User: An exposed valine, with arginines on either side of it along a helix, marks this site on the regulatory protein GemA.

The target sequence is: MTDRRRAMIGKLHVARQQIGMAEEDYRAMLARVGEGKTSSTTLTLPQLDRALAEMKRLGFVPKPPQKAGKRPTPTDERERYMAKVEALLADAGRPWEYADATAKRMYQIDKVAWLDLAQLRSLMVALEIEARRHGRGTEPWEK

The starting minibinder, 68 residues long, is: QLDDRFSPEQNERFARLVGRMQGYPYPASDEEVEYHMDAFHPDLEGLSSDEFDEFLDRFEEIVNRYFN

Computed backbone of the complex, before any changes:
């Protein structure tokens, strides 16, 4: 019910900090998109959409959450995950288009090759879990 | 924001496994868990609490095998 509103308000907070927007400028932007309202918690969903669009125009790049201390990823890590996805597909008798459809379902991204590493890890895990549910893979859980 | 169908302990276990999968030294935040929970939604849809434990067991095995 309010989960989408809460997420959008949180994104505005992140965007303001990422851009380094002064409080005066932030309030002015909210007033412009919100018909005079100066608090993000009073905006409607369409007004929140417009506020986020304005922040993107001003340089906000929305990303999945990142944590301090995340380790650099070795370049061969992606290749290992792609190889495992191929193996899972081959074992299931499925074409690569199945993995692309999975990426579309999970992340609204048309190609597995376009996933970032966090997304690719999740996709690989999803395919492995699916395989185990159908008695494939190293340890089926149905038994 | 974690799923309220499951116990706090189960939700914490899921957050820890997401953190390990992604290489964090800590459990995933509520925001990051929500992001990944949506990705897993088809596998989680309609699960009982016991079935979620089985999912967590399989997830942990996969994390141990592929993500240290």
């Amino acid at each position: 019910m309010t989960d989408r509103r809460r997420a959008m308000i949180g994104k505005l907070h992140v965007a303001r900090q990422q851009i380094g927007m002064a409080e005066e400028d932030y309030r002015a932007m909210l007033a412009r998109v919100g018909e005079g309202k100066t608090s993000s918690t009073t905006l409607t969903l369409p007004q929140l959409d417009r506020a986020l669009a304005e922040m993107k125009r001003l340089g906000f790049v929305p990303k999945p959450p990142q944590k301090a201390g995340k380790r650099p990823t070795p370049t061969d890590e992606r290749e290992r995950y792609m190889a495992k996805v191929e193996a899972l597909l081959a074992d299931a008798g499925r074409p690569w288009e199945y993995a692309d459809a999975t990426a579309k379902r999970m992340y609204q991204i048309d190609k597995v090759a376009w996933l970032d590493l966090a997304q690719l890890r999740s996709l690989m895990v999803a395919l492995e879990i699916e395989a185990r549910r159908h008695g494939r893979g190293t340890e089926p859980w149905e038994k | 924001q974690l799923d309220d169908r499951f116990s706090p302990e189960q939700n914490e276990r899921f957050a820890r496994l997401v953190g390990r999968m992604q290489g964090y030294p800590y459990p995933a935040s509520d925001e990051e868990v929500e992001y990944h929970m949506d990705a897993f939604h088809p596998d989680l849809e309609g699960l009982s609490s016991d079935e979620f434990d089985e999912f967590l067991d399989r997830f942990e095995e996969i994390v141990n095998r592929y993500f240290n």

How do they fit together?

Expert: All structures and outcomes here are computed, so each verdict reflects a prediction and not a measured affinity. That valine is the target's V125, covered by binder residues M21, F40, F59, I62 and F67. Nearby, the target's R132 forms a salt bridge with the binder's E61 and also lies close to its R58 and R65. Each candidate is compared with the parent, meaning the best design so far.

User: What does Y26I+P42A do to the binder?

Expert: Loop residue Y26 has no lasting contact with GemA, while P42 in helix 2 rests against the target's R105. This candidate is expected to be a much weaker binder, and it has no reliable docked position. Losing proline's packing or rigidity may matter, but the two changes cannot be separated.

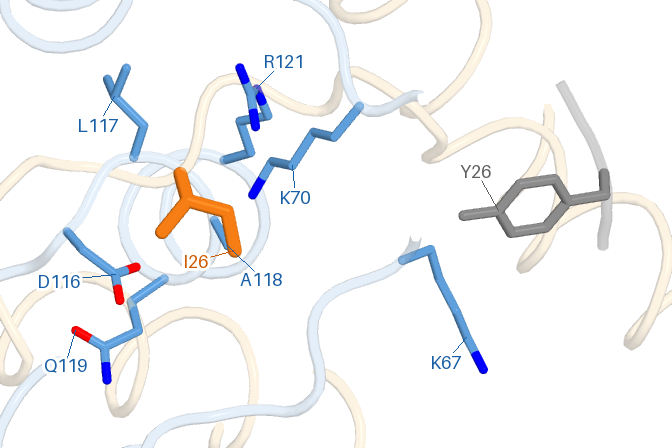
Y26I is overlaid on the parent's pose, with the old side chain gray, the new one orange, and target residues including A118 and R121 blue. Here and below, any dashes link polar atoms that lie close in one sampled model; some don't hold up in repeat predictions, and the text doesn't count them.

User: What about S29F?

Expert: S29 lies in the loop before helix 2 and has no regular target partner. A far weaker binder is expected, with no dependable pose. An aromatic ring might disturb a turn suited to a small polar residue, though the contacts offer no explanation.

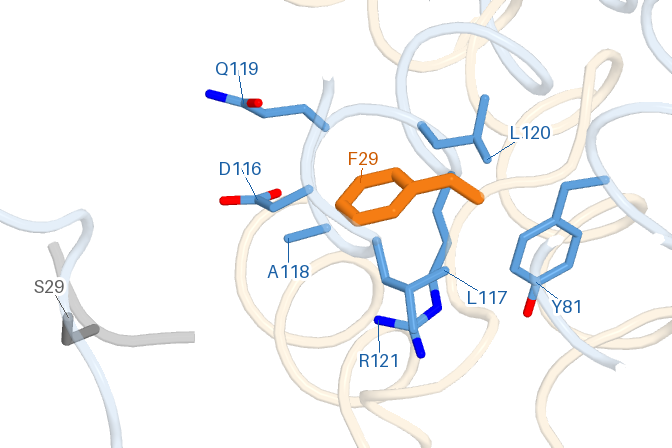
S29F is shown on the parent's pose with target residues Y81, L117 and R121.

User: And G23K?

Expert: This loop glycine just grazes the target's R71. With lysine, the design is expected to bind much more weakly, and its placement becomes uncertain. The loop may need glycine's backbone freedom, or the added positive charge may repel that arginine.

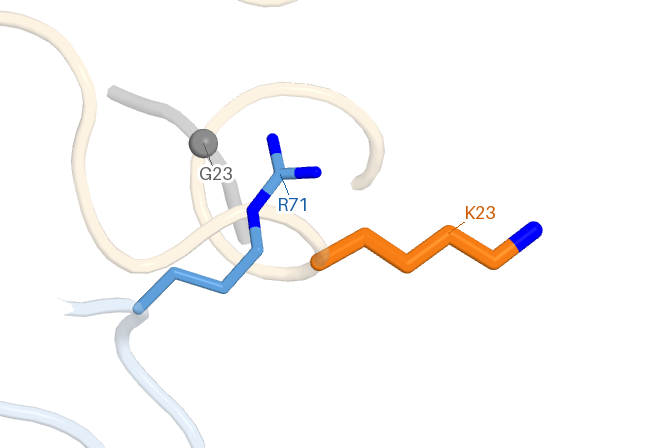
G23K is overlaid on the parent's pose beside the target's R71.

User: How does Y26M+A39M+F59S fare?

Expert: Y26 has no steady partner, A39 in helix 2 fits against the target's M106 and Y107, and F59 in helix 3 covers its V125. The expected result is a much weaker binder without a clear pose. Methionine could crowd position 39 and serine could strip away hydrophobic packing, but neither is tested alone.

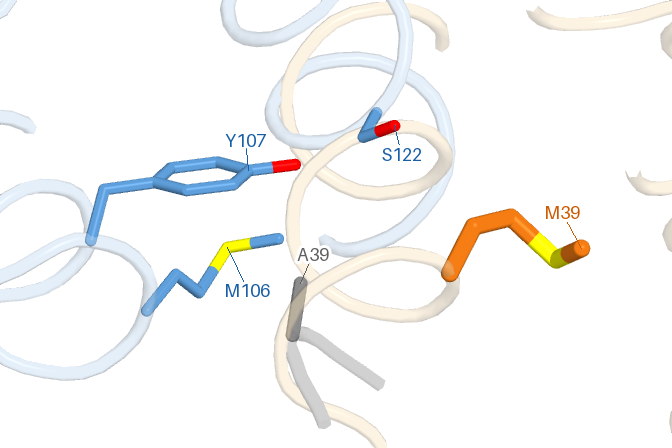
A39M appears on the parent's pose with target residues M106, Y107 and S122.

User: What if the changes are A39I+F59Y?

Expert: These replace the same alanine against the target's M106 and Y107 and the same phenylalanine on its V125. Again, a far weaker binder is expected, with no trustworthy placement. A branched side chain may not fit at 39, or a hydroxyl may be costly to bury at 59.

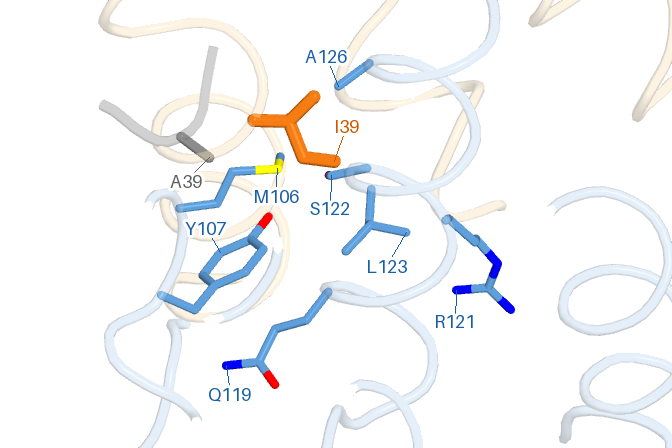
A39I is laid onto the parent's pose near target residues M106, Y107 and S122.

User: What happens with P42Y+F55L+E61Y?

Expert: P42 touches the target's R105, while in helix 3 F55 meets its I129 and E61 pairs with its R132. This candidate is expected to be a much weaker binder and does not dock convincingly. Removing a salt bridge and reshaping the packing could both contribute.

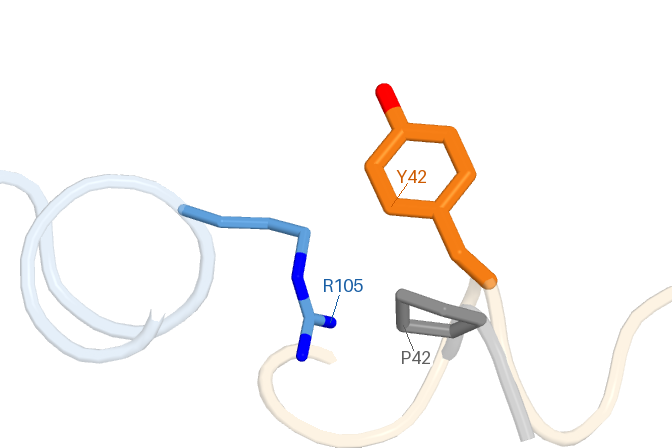
P42Y is shown on the parent's pose beside the target's R105.

User: And P42E+I62D?

Expert: P42 leans on the target's R105, and I62 in helix 3 nestles among its V125, E128, I129 and R132. Binding is expected to be far weaker, with no settled pose. Aspartate at 62 would put a charge against hydrophobic side chains and near a glutamate, a plausible penalty, although P42E may share the blame.

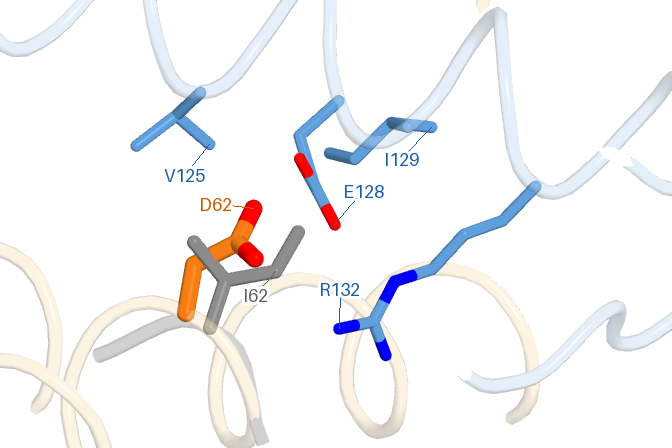
I62D is overlaid on the parent's pose among target residues V125, E128, I129 and R132.

User: What does R58V do?

Expert: R58 in helix 3 holds its positive charge close to the target's R132. The valine version is expected to be a stronger binder, and it becomes the parent. The pose shifts, V58 lightly brushes the target's I129 and R132, and the binder's Q22 gains a backbone hydrogen bond to the target's R121. Since valine touches so little, relief of charge repulsion is the likely benefit.

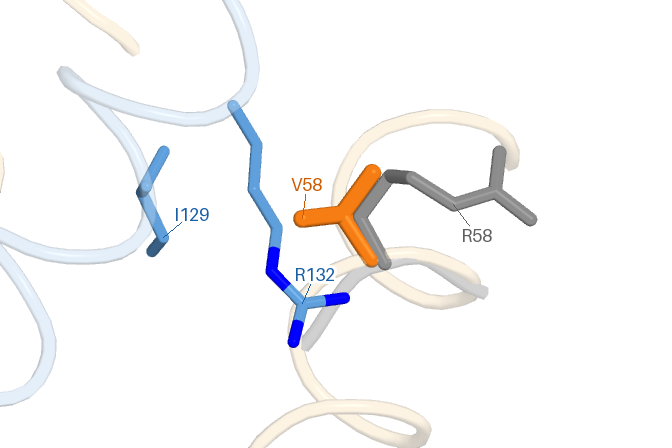
R58V is shown by target residues I129 and R132, with the old binder laid onto the new pose.

User: How about S29Y+D30R+H41L?

Expert: S29 and its helix 2 neighbor D30 have no lasting target contacts, and H41 only skims the target's R105. A much weaker binder is expected, and no reliable pose emerges. Serine and aspartate often stabilize the beginning of a helix, so the damage may lie in the binder's own fold.

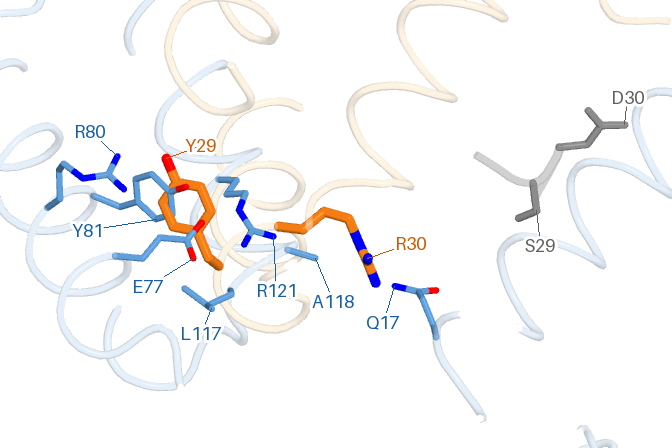
S29Y+D30R appears on the parent's pose with target residues including R80, Y81 and R121.

User: What about D43L?

Expert: D43 in helix 2 lies against the target's R133 and forms a salt bridge with it. The candidate is expected to bind about as well as the parent, which stays. In a shifted pose, L43 meets the target's A126, I129 and R133, with a backbone hydrogen bond to that arginine, while the binder's Q22 loses its backbone bond to the target's R121. New hydrophobic packing may roughly repay the lost polar contacts.

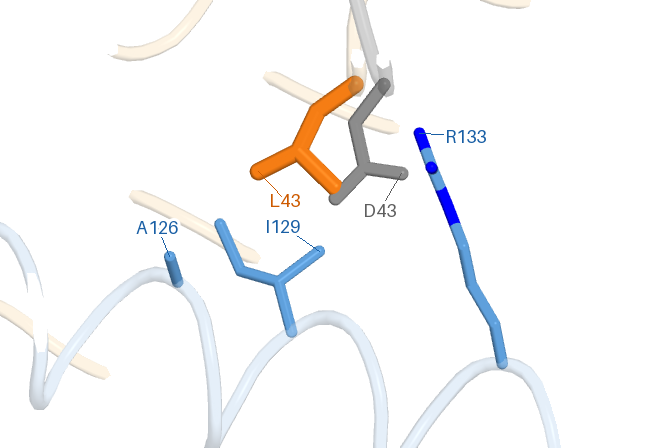
D43L is shown by target residues A126, I129 and R133, with the old binder laid onto the new pose.

User: And Y35K?

Expert: Y35 in helix 2 rests on the target's Y107 and hydrogen bonds to its Q119. Lysine is expected to make a far weaker binder, one that cannot be placed with confidence. It probably fails to replace the ring's packing, and it brings positive charge to an already basic surface.

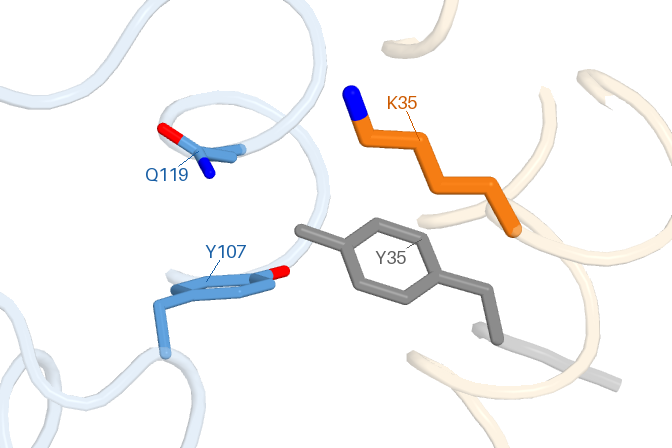
Y35K is overlaid on the parent's pose beside target residues Y107 and Q119.

User: What comes of S29A+D30E?

Expert: Neither residue, at the entry to helix 2, holds on to the target. The pair is expected to give a much weaker binder, with no clear docking. Contacts do not explain this, but every candidate that replaces S29 fares badly, which suggests a structural role.

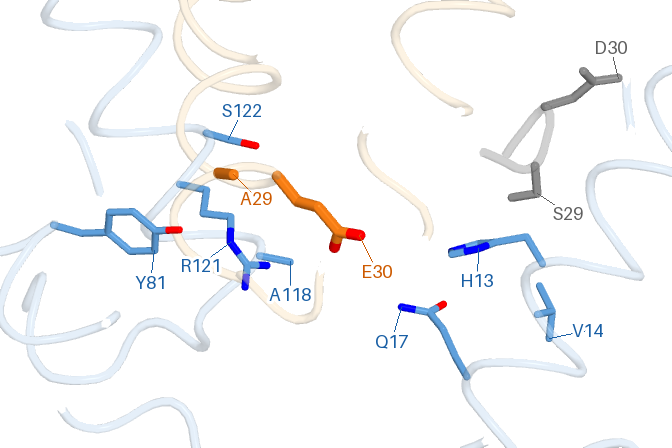
S29A+D30E is shown on the parent's pose with target residues including Q17, Y81 and R121.

User: How does Q22W compare?

Expert: Q22 in helix 1 lies against the target's A118 and R121, hydrogen bonding to the A118 backbone, R121 and S122. With tryptophan, far weaker binding is expected and the pose is unresolved. The large double ring may be too bulky to fit where it displaces those bonds.

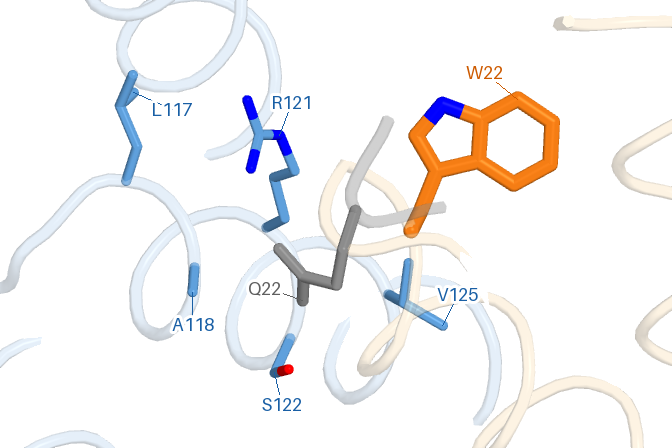
Q22W is laid onto the parent's pose near target residues A118, R121 and S122.

User: And Y24W?

Expert: Loop residue Y24 makes only glancing contact with the target's H13 and Q17. This candidate is expected to be a much weaker binder and lacks a dependable pose. Such faint contacts do not account for so large a loss.

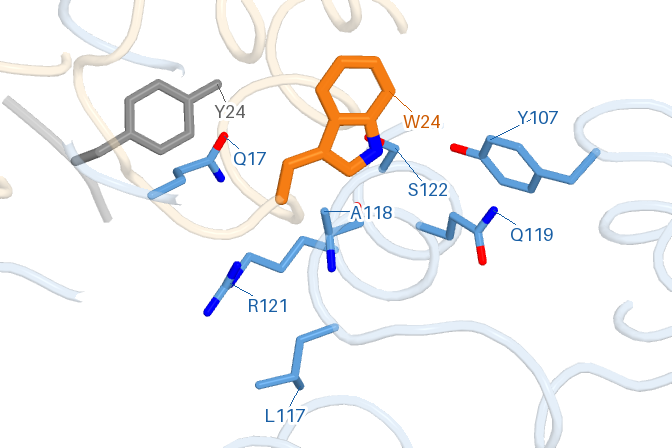
Y24W appears on the parent's pose with target residues including Q17, Y107 and A118.

User: What about D30S+R65E?

Expert: D30 has no steady partner, and R65 in helix 3 sits near the like charge of the target's R132. Expected binding is essentially unchanged, so the parent is kept. As the pose shifts, E65 forms a salt bridge with R132, the binder's V58 settles against that arginine, and its L47 reaches the target's W141. S30 stays free, and the binder's Q22 loses its backbone bond to the target's R121. That loss, or replacing D30, may offset the better charge match.

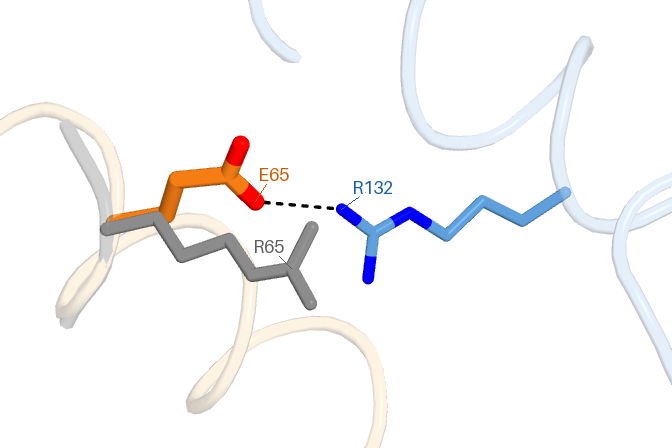
R65E is shown beside the target's R132, with the old binder laid onto the new pose.

User: What does D3S+D43L+V58D give?

Expert: D3, in the opening loop, has no lasting contact, D43 pairs with the target's R133, and V58 brushes its I129 and R132. This combination is expected to be a much stronger binder and becomes the parent. In the shifted pose, L43 meets the target's M106 and W141, while D58 lies against its I129 and R132 and forms a salt bridge with its R136. S3 remains free, and the binder's Q22 loses its backbone bond to the target's R121. Going from positive to neutral to negative at 58 plausibly suits these arginines. D43L alone makes little difference, but no single change can be credited here.

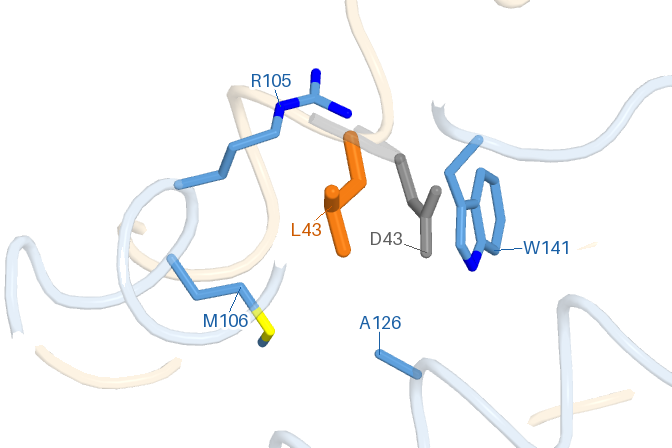
D43L is shown by target residues M106 and W141, with the old binder laid onto the new pose.

User: And A39K+E54A+F67Y?

Expert: A39 touches the target's M106 and Y107, E54 in helix 3 pairs with its R136, and F67 in the tail covers its Y81, R121 and M124. A weaker binder is expected, so the parent stands. K39 keeps alanine's partners and hydrogen bonds to the M106 backbone, but A54 loses the salt bridge and Y67 retains only R121. The binder's L43 gains the target's R133, while its Y35 lets go of the target's Y107 and Q119, and its Q22 loses a hydrogen bond to R121. These scattered losses probably outweigh the gains.

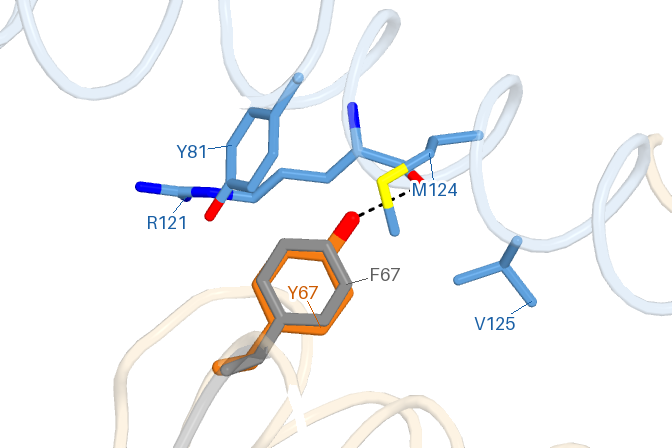
F67Y is shown by target residues Y81, R121 and M124, with the old binder laid onto the new pose.

User: How does Q22F fare?

Expert: In this parent, Q22 touches the target's A118 and hydrogen bonds to that residue's backbone, R121 and S122. The candidate is expected to be a comparable binder and is not carried forward. The pose shifts, with F22 lying against A118 and R121. The binder's P42 gains the target's R105 and M106, while its M21, Y35 and A39 lose contacts with the target's S122, Q119 and M106, respectively. A ring smaller than tryptophan's can apparently trade hydrogen bonds for packing.

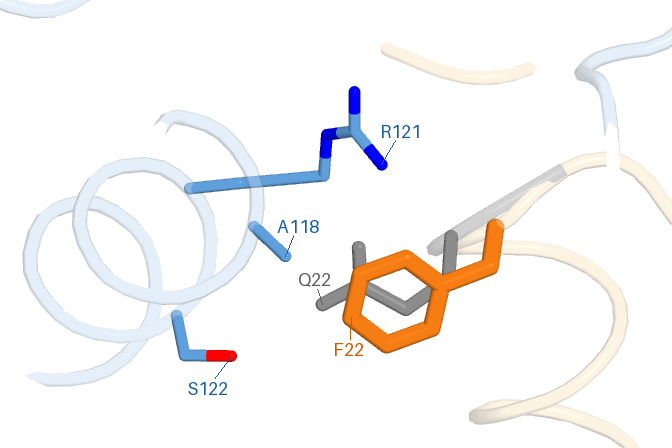
Q22F is shown by target residues A118, R121 and S122, with the old binder laid onto the new pose.

User: What about N11L+Y26G?

Expert: Neither N11 in helix 1 nor Y26 in the loop has a steady target partner. The design is expected to be a stronger binder and takes over as parent. Neither new residue engages the target. The binder's P42 gains the target's M106, while its Y35, A39 and L43 lose contacts with the target's Q119, M106 and W141, respectively. The contacts do not explain the gain; leucine might stabilize the helix, or glycine might relax the loop.

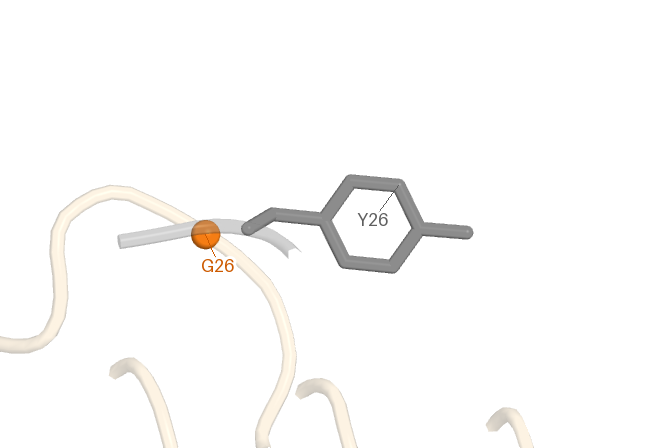
Y26G is shown with no target residue close enough to be drawn.

User: Which design is best overall?

Expert: It is this parent, which carries D3S+N11L+Y26G+D43L+R58D relative to the start. It is expected to be a much stronger binder than the starting design, and its interface is confidently predicted.

Its sequence is: QLSDRFSPEQLERFARLVGRMQGYPGPASDEEVEYHMDAFHPLLEGLSSDEFDEFLDDFEEIVNRYFN

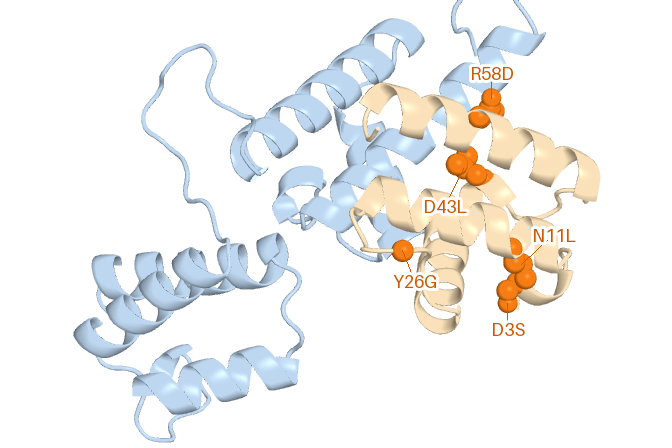
The whole final complex shows the target in pale blue and the binder in pale orange, with side chains that differ from the start as orange spheres.

User: So what does GemA want from a binder?

Expert: The predictions favor a hydrophobic center, with binder residues M21, F40, L43, F55, F59, I62 and F67 over the target's V125, A126 and I129. Beside it, they favor aromatic Y35, small A39 and P42 against the target's R105 to Y107 stretch, although 39 and 42 are only varied alongside other changes. Binder position 22 accepts hydrogen-bonding glutamine or a phenylalanine ring. Acidic residues at binder positions 54, 58 and 61 complement the target's R132 and R136.

In the binder, the predictions argue against positive charge at 35 or 58, tryptophan at 22 and, less certainly, polar groups in the hydrophobic center. They also favor keeping G23, Y24 and S29, loop residues that seem to matter despite hardly touching the target.